Reading a minibinder interface on porcine AWN

A phenylalanine sits amid the strand residues of our site, with aliphatic side chains nearby and an arginine next door. It belongs to the CUB domain of the pig carbohydrate-binding protein AWN, the target of a 93-residue minibinder. Every structure and binding effect we discuss is computed rather than measured.

The target sequence: CGGVLRDPPGKIFNSDGPQKDCVWTIKVKPHFHVVLAIPPLNLSCGKEYVELLDGPPGSEIIGKICGGISLVFRSSSNIATIKYLRTSGQRASPFHIYYYAD

The starting binder: GSKELLAKDKKNGMYLYLFEDDDDKIHVRLVHKTKDGKDVVILQASVAKGFSREDLYENLLDELKEVLRRFMDLSEKEVEEIAKKAAETLVNN

The two are predicted to dock like this:
């Protein structure tokens, strides 16, 4: 799971696996912005969540999502990061997140 | 669709709206108005139809506060009041 994604448009997939943390960094051409489209998720709140970062890993977290919210976000730079985290023993909920360059 | 301005930060060109789409669903929309008059949507959010979870309001409230703090030059009192109104409206739609 995770990786660096450079060819928008595309999709991020999450599925159950051995890793508890997954990190996807979307990088587009300079002067373009990342657009993330997050459909309503149905994660186990308190046990798993998605963090949205405006930039590379280590950037400020702009949101934590566990479910129920349809969200579209346009990054301030050409990089955005999605992190998926879960507690030990929690099965990963499957989901998709869509990404585009703008 | 109808829209209601919830917050403005004219210095940074950032405006927060509630708006109703063609299906009568309420969204919050954060817009950057460029100097040449173009509107750029930075963030748009809504609550999924039929979704119900006991912590939905509190999670939404916390997330809206963080968005306001990150993108708009507002006092903490303004952040609290605006986030509460937006979260209540989105959850009750």
């Amino acid at each position: 799971c995770g990786g660096v994604l450079r060819d928008p448009p595309g999709k991020i997939f999450n599925s159950d696996g051995p890793q508890k943390d997954c990190v996807w960094t979307i990088k587009v051409k300079p002067h373009f912005h990342v657009v993330l489209a997050i459909p309503p998720l149905n994660l186990s709140c308190g046990k798993e969540y998605v963090e949205l970062l405006d930039g590379p890993p280590g950037s400020e977290i702009i949101g934590k999502i566990c479910g129920g919210i349809s969200l579209v976000f346009r990054s301030s730079s050409n990089i955005a990061t999605i992190k998926y985290l879960r507690t030990s023993g929690q099965r990963a909920s499957p989901f998709h997140i869509y990404y585009y360059a703008d | 669709g109808s829209k209601e301005l919830l917050a403005k930060d004219k210095k940074n060109g950032m405006y927060l709206y509630l708006f109703e789409d063609d299906d009568d669903k309420i969204h919050v929309r954060l817009v950057h108005k460029t100097k040449d008059g173009k509107d750029v949507v930075i963030l748009q959010a809504s609550v999924a139809k039929g979704f119900s979870r006991e912590d939905l309001y509190e999670n939404l409230l916390d997330e809206l506060k963080e968005v306001l703090r990150r993108f708009m030059d507002l006092s903490e009192k303004e952040v609290e009041e605006i986030a509460k109104k937006a979260a209540e409206t989105l959850v009750n739609n």

The binder's fourth strand pairs I42, Q44 and S46 with target R74, V72 and S70 through backbone hydrogen bonds, while the following loop and helix cover the adjacent surface. We compare each variant with the best design so far, called the reference.

We begin with R53W and N59E, both in the binder's helix. Here's the takeaway: predicted binding deteriorates sharply. In the reference, R53 hydrogen-bonds to target N42 and the backbone of target L43 and rests on target C45, while N59 grazes target C66. The variant cannot be placed reliably, so either the bulky ring or the new negative charge could be responsible.

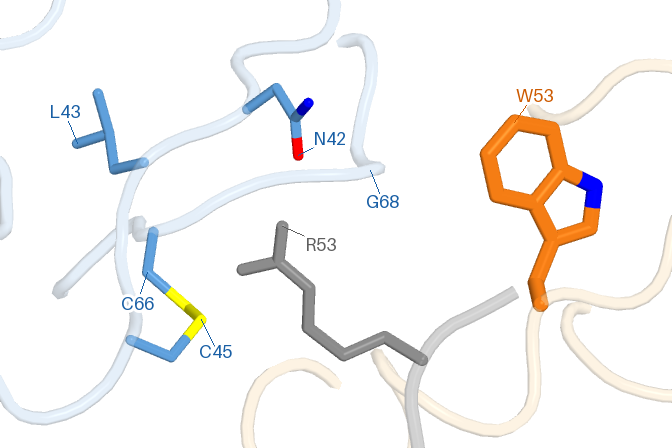
R53W is laid onto the earlier pose, with the old side chain gray, the new one orange, and target residues including N42, L43 and C45 blue. Throughout, dashed lines are the polar contacts of just the one model drawn; the discussion ignores those that don't recur across predictions.

After Q44Y and A48T, the binder shows a large predicted loss in affinity. Q44 pairs with target V72, and A48, in the loop, touches target P40 and bonds to the backbone of target G68. Larger side chains might disturb this pairing, but no dependable complex emerges to tell us.

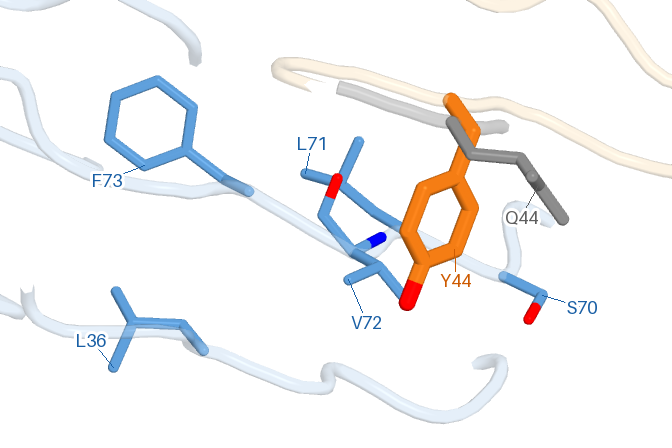
Q44Y is overlaid on the earlier pose beside target L71, V72 and F73.

What R53W alone does to modelled binding is weaken it greatly. Again the binder finds no convincing placement, so N59E is not needed for the damage. Plausibly, a rigid indole cannot fit where the flexible arginine lies against target N42 and C45.

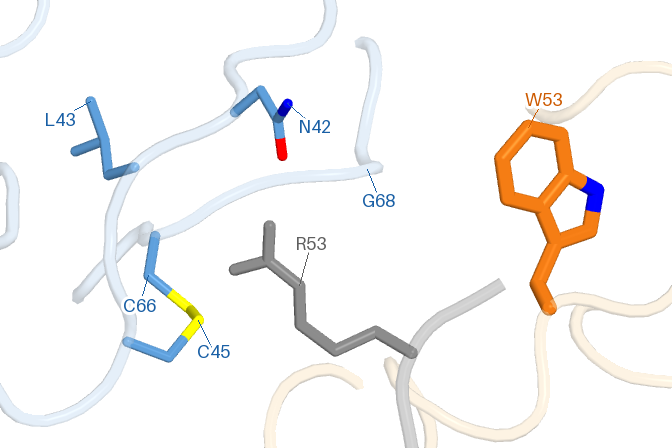
R53W alone is superimposed on the earlier pose near target N42, L43 and C45.

Bottom line on L43F with S46V: much poorer predicted binding. Binder L43 normally nestles against target L71 and F73, and S46 pairs with target S70. An aromatic ring may crowd that hydrophobic patch, though without a trustworthy structure or separate variants we cannot assign the blame. The start remains our reference.

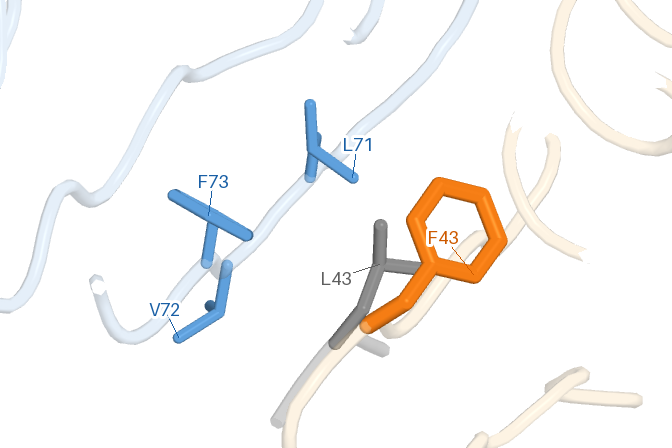
L43F is set onto the earlier pose against target L71, V72 and F73.

The takeaway for L56A, in the helix, is that predicted binding improves. Leucine only brushes target G67 and I69, whereas alanine settles onto target G68. Glycine leaves the backbone exposed, and a small partner probably allows a closer fit. Binder F51 trades target G67 for P40 and N42, and binder D55 reaches target C45. Binder R53 loses its hydrogen bonds, suggesting they are dispensable. We carry L56A forward.

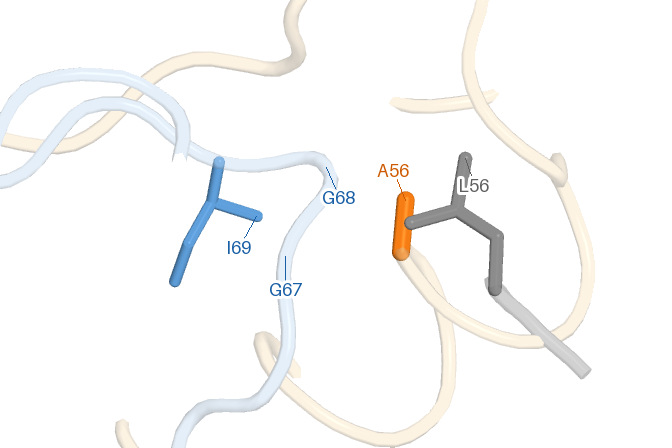
L56A is shown with target G67, G68 and I69.

After D24G and E66R, we see a computed gain in affinity over the reference. Position 24, in the third strand, has no lasting target contact either way, and helix position 66 leans on target I62 before and after. Binder N59 and E63 gain hydrogen bonds to the backbone of target K64, while binder R70 and F71 lose packing against target D54 and F73. Removing negative charge may suit a surface bearing D54 and E60, but neither substitution is tested alone. Both join the reference.

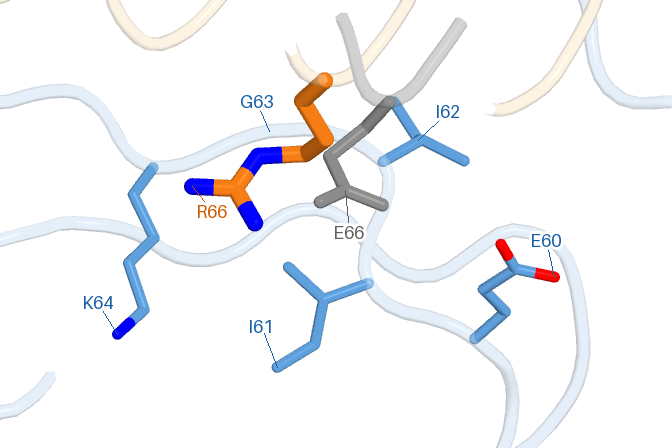
E66R appears alongside the target stretch from E60 to K64.

What E63V does to predicted binding is strengthen it. The glutamate lies on target G63 and K64, bonding to the latter's backbone. Valine gives up that bond and lightly touches target I62, G63, I65, I69 and L71, largely nonpolar company that probably suits it better than it suits a carboxylate. Binder D62 takes over from N59 in bonding to target K64, N59 meets target I65, and binder L43 gains contact with target F73. We keep E63V.

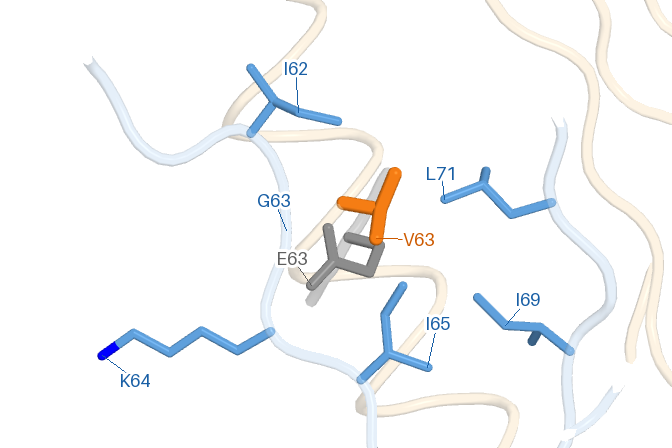
E63V is shown among target I62, G63, I65, I69 and L71.

Bottom line on D55I: modelled binding is essentially unaffected. Either side chain at this helix position rests against target C45. Contacts shift nearby, with binder N59 exchanging target I65 for a hydrogen bond to the backbone of target G67, but there is no evident net benefit, and D55 stays.

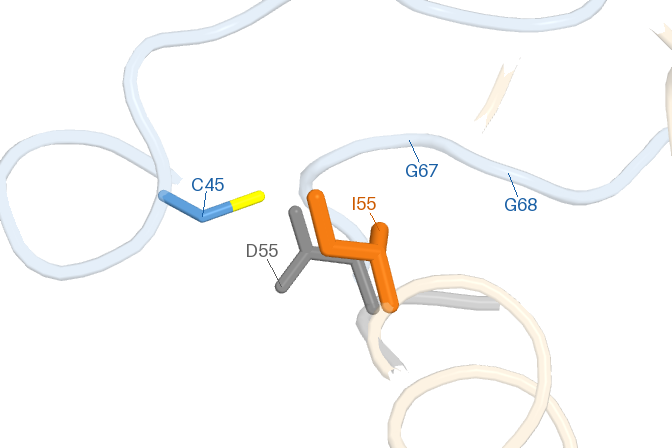
D55I is drawn with target C45, G67 and G68.

For A48S, the takeaway is that predicted binding holds steady. Serine keeps the loop's contact with target P40 and its backbone bond to target G68. Neither requires a hydroxyl, which may explain the tie. The reference retains alanine.

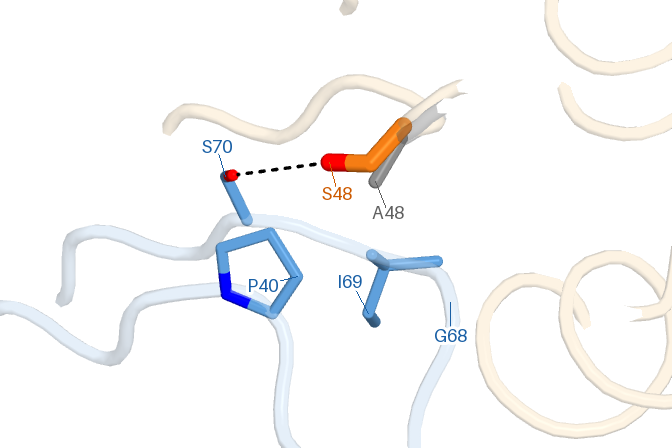
A48S appears near target P40, G68 and S70.

After L60I and R66K, expected affinity is about level with the reference. Isoleucine turns a glancing touch on target I69 into firmer packing. Lysine covers target I61 and I62 as arginine does, without the close approach to the like charge of target K64. These helix changes look helpful, so the contacts don't explain the tie, and neither is kept.

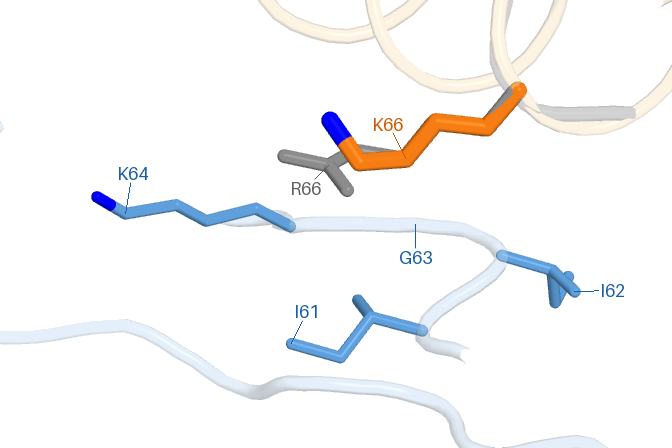
R66K is shown beside target I61, I62 and K64.

What S46Y and R70K do to computed binding is leave it much as it is. Tyrosine preserves the strand's bond to target S70 and adds packing there. On the helix, lysine maintains arginine's salt bridges to target D54 and E60 and also touches target I62, so either positive side chain seems to serve. The reference stands.

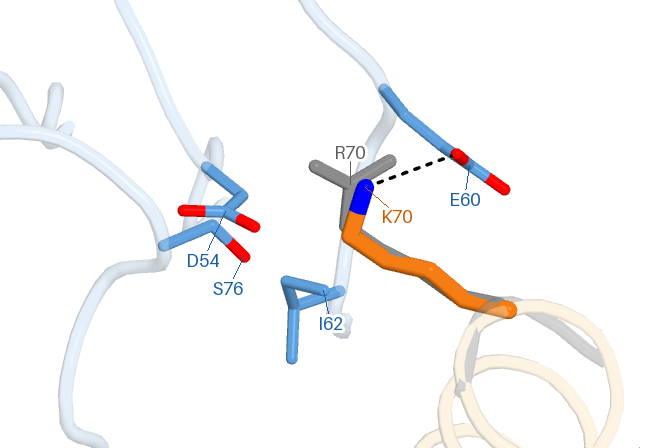
R70K is drawn with target D54, E60 and I62.

Bottom line on I42Q: no real change in predicted binding. The backbone pairing with target R74 survives, and glutamine adds a hydrogen bond to that residue's backbone. Such a bond may merely replace one with water. We stay with I42.

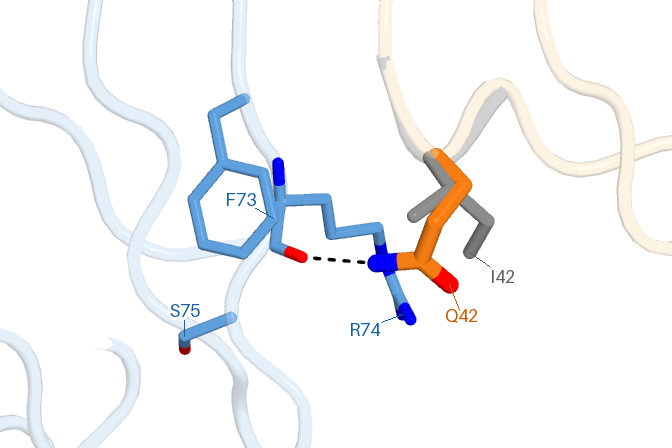
I42Q appears next to target F73, R74 and S75.

Here's the takeaway for A48T alone: modelled binding stays about the same, and we leave it behind. Threonine contacts target P40 and G68 just as alanine does. That casts suspicion on Q44Y in the earlier pair, although the reference has changed since then.

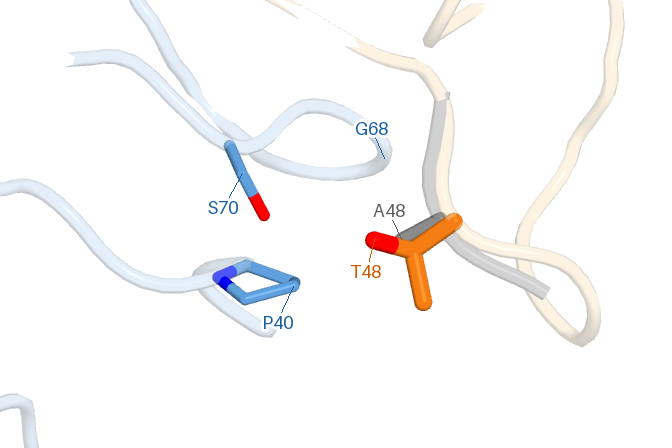
A48T is shown with target P40, G68 and S70.

After L61S, predicted affinity is on a par with the reference. Neither leucine nor serine at this helix position makes sustained contact with the target, which probably accounts for the indifference. L61 remains.

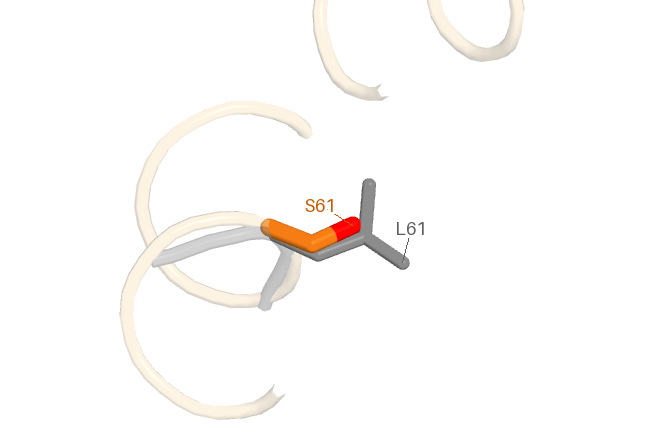
L61S is shown with no target residue close enough to draw.

D55E leaves predicted binding about where it is. Glutamate sits against target C45, as aspartate and isoleucine do, so this contact appears to care little about charge. The substitution is not adopted.

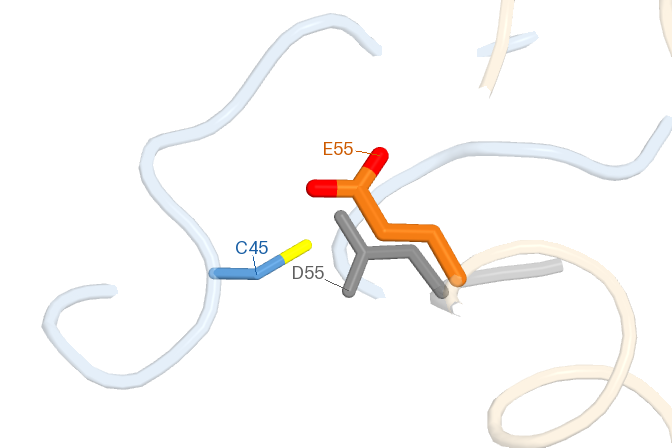
D55E is drawn beside target C45.

Bottom line on F51L: computed binding is largely unaffected. Phenylalanine in this loop spreads across target P40, L41, N42 and G68, while leucine reaches only G68. The contacts don't explain why that loss costs so little. We retain F51.

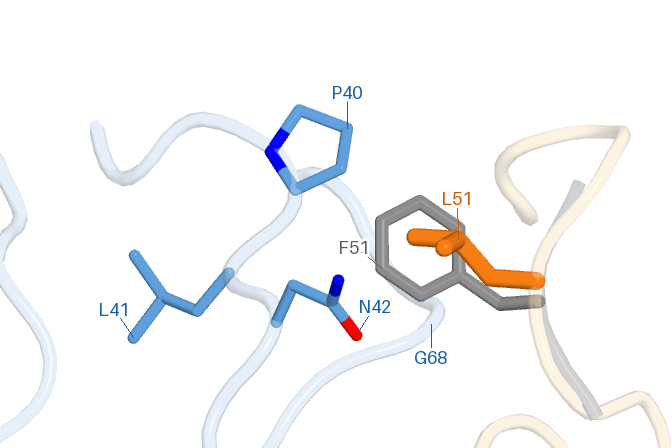
F51L appears with target P40, L41, N42 and G68.

The best design overall carries D24G, L56A, E63V and E66R. Its interface is confidently modelled, and it is predicted to bind far better than the start.

Its sequence: GSKELLAKDKKNGMYLYLFEDDDGKIHVRLVHKTKDGKDVVILQASVAKGFSREDAYENLLDVLKRVLRRFMDLSEKEVEEIAKKAAETLVNN

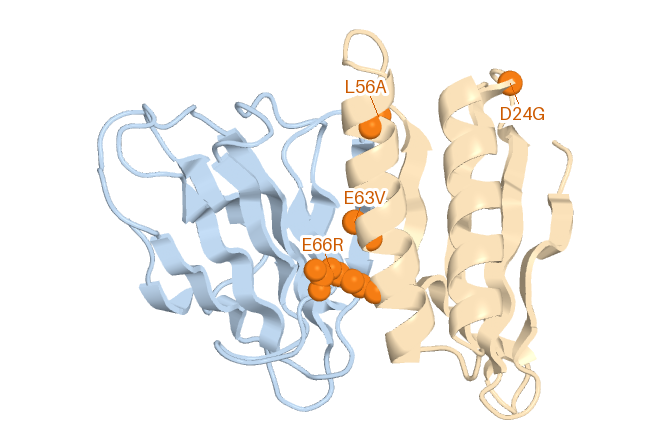
The whole final complex shows the target in pale blue and the binder in pale orange, with side chains that differ from the start as orange spheres.

So what does this target want? The predictions favor a binder strand whose backbone at positions 42, 44 and 46 pairs with target R74, V72 and S70, with leucine at 43 against target L71 and F73. In the binder's loop, alanine, serine or threonine serves at 48, and phenylalanine or leucine at 51.

Along the binder's helix, they favor small alanine at 56 against target G68 and nonpolar valine at 63 near the target's isoleucines. Arginine or lysine fits at 66, over target I61 and I62, and at 70, opposite target D54 and E60, while position 55 is permissive. They argue against tryptophan at binder position 53 and, less certainly because each comes paired with another substitution, against tyrosine at 44, phenylalanine at 43 and valine at 46.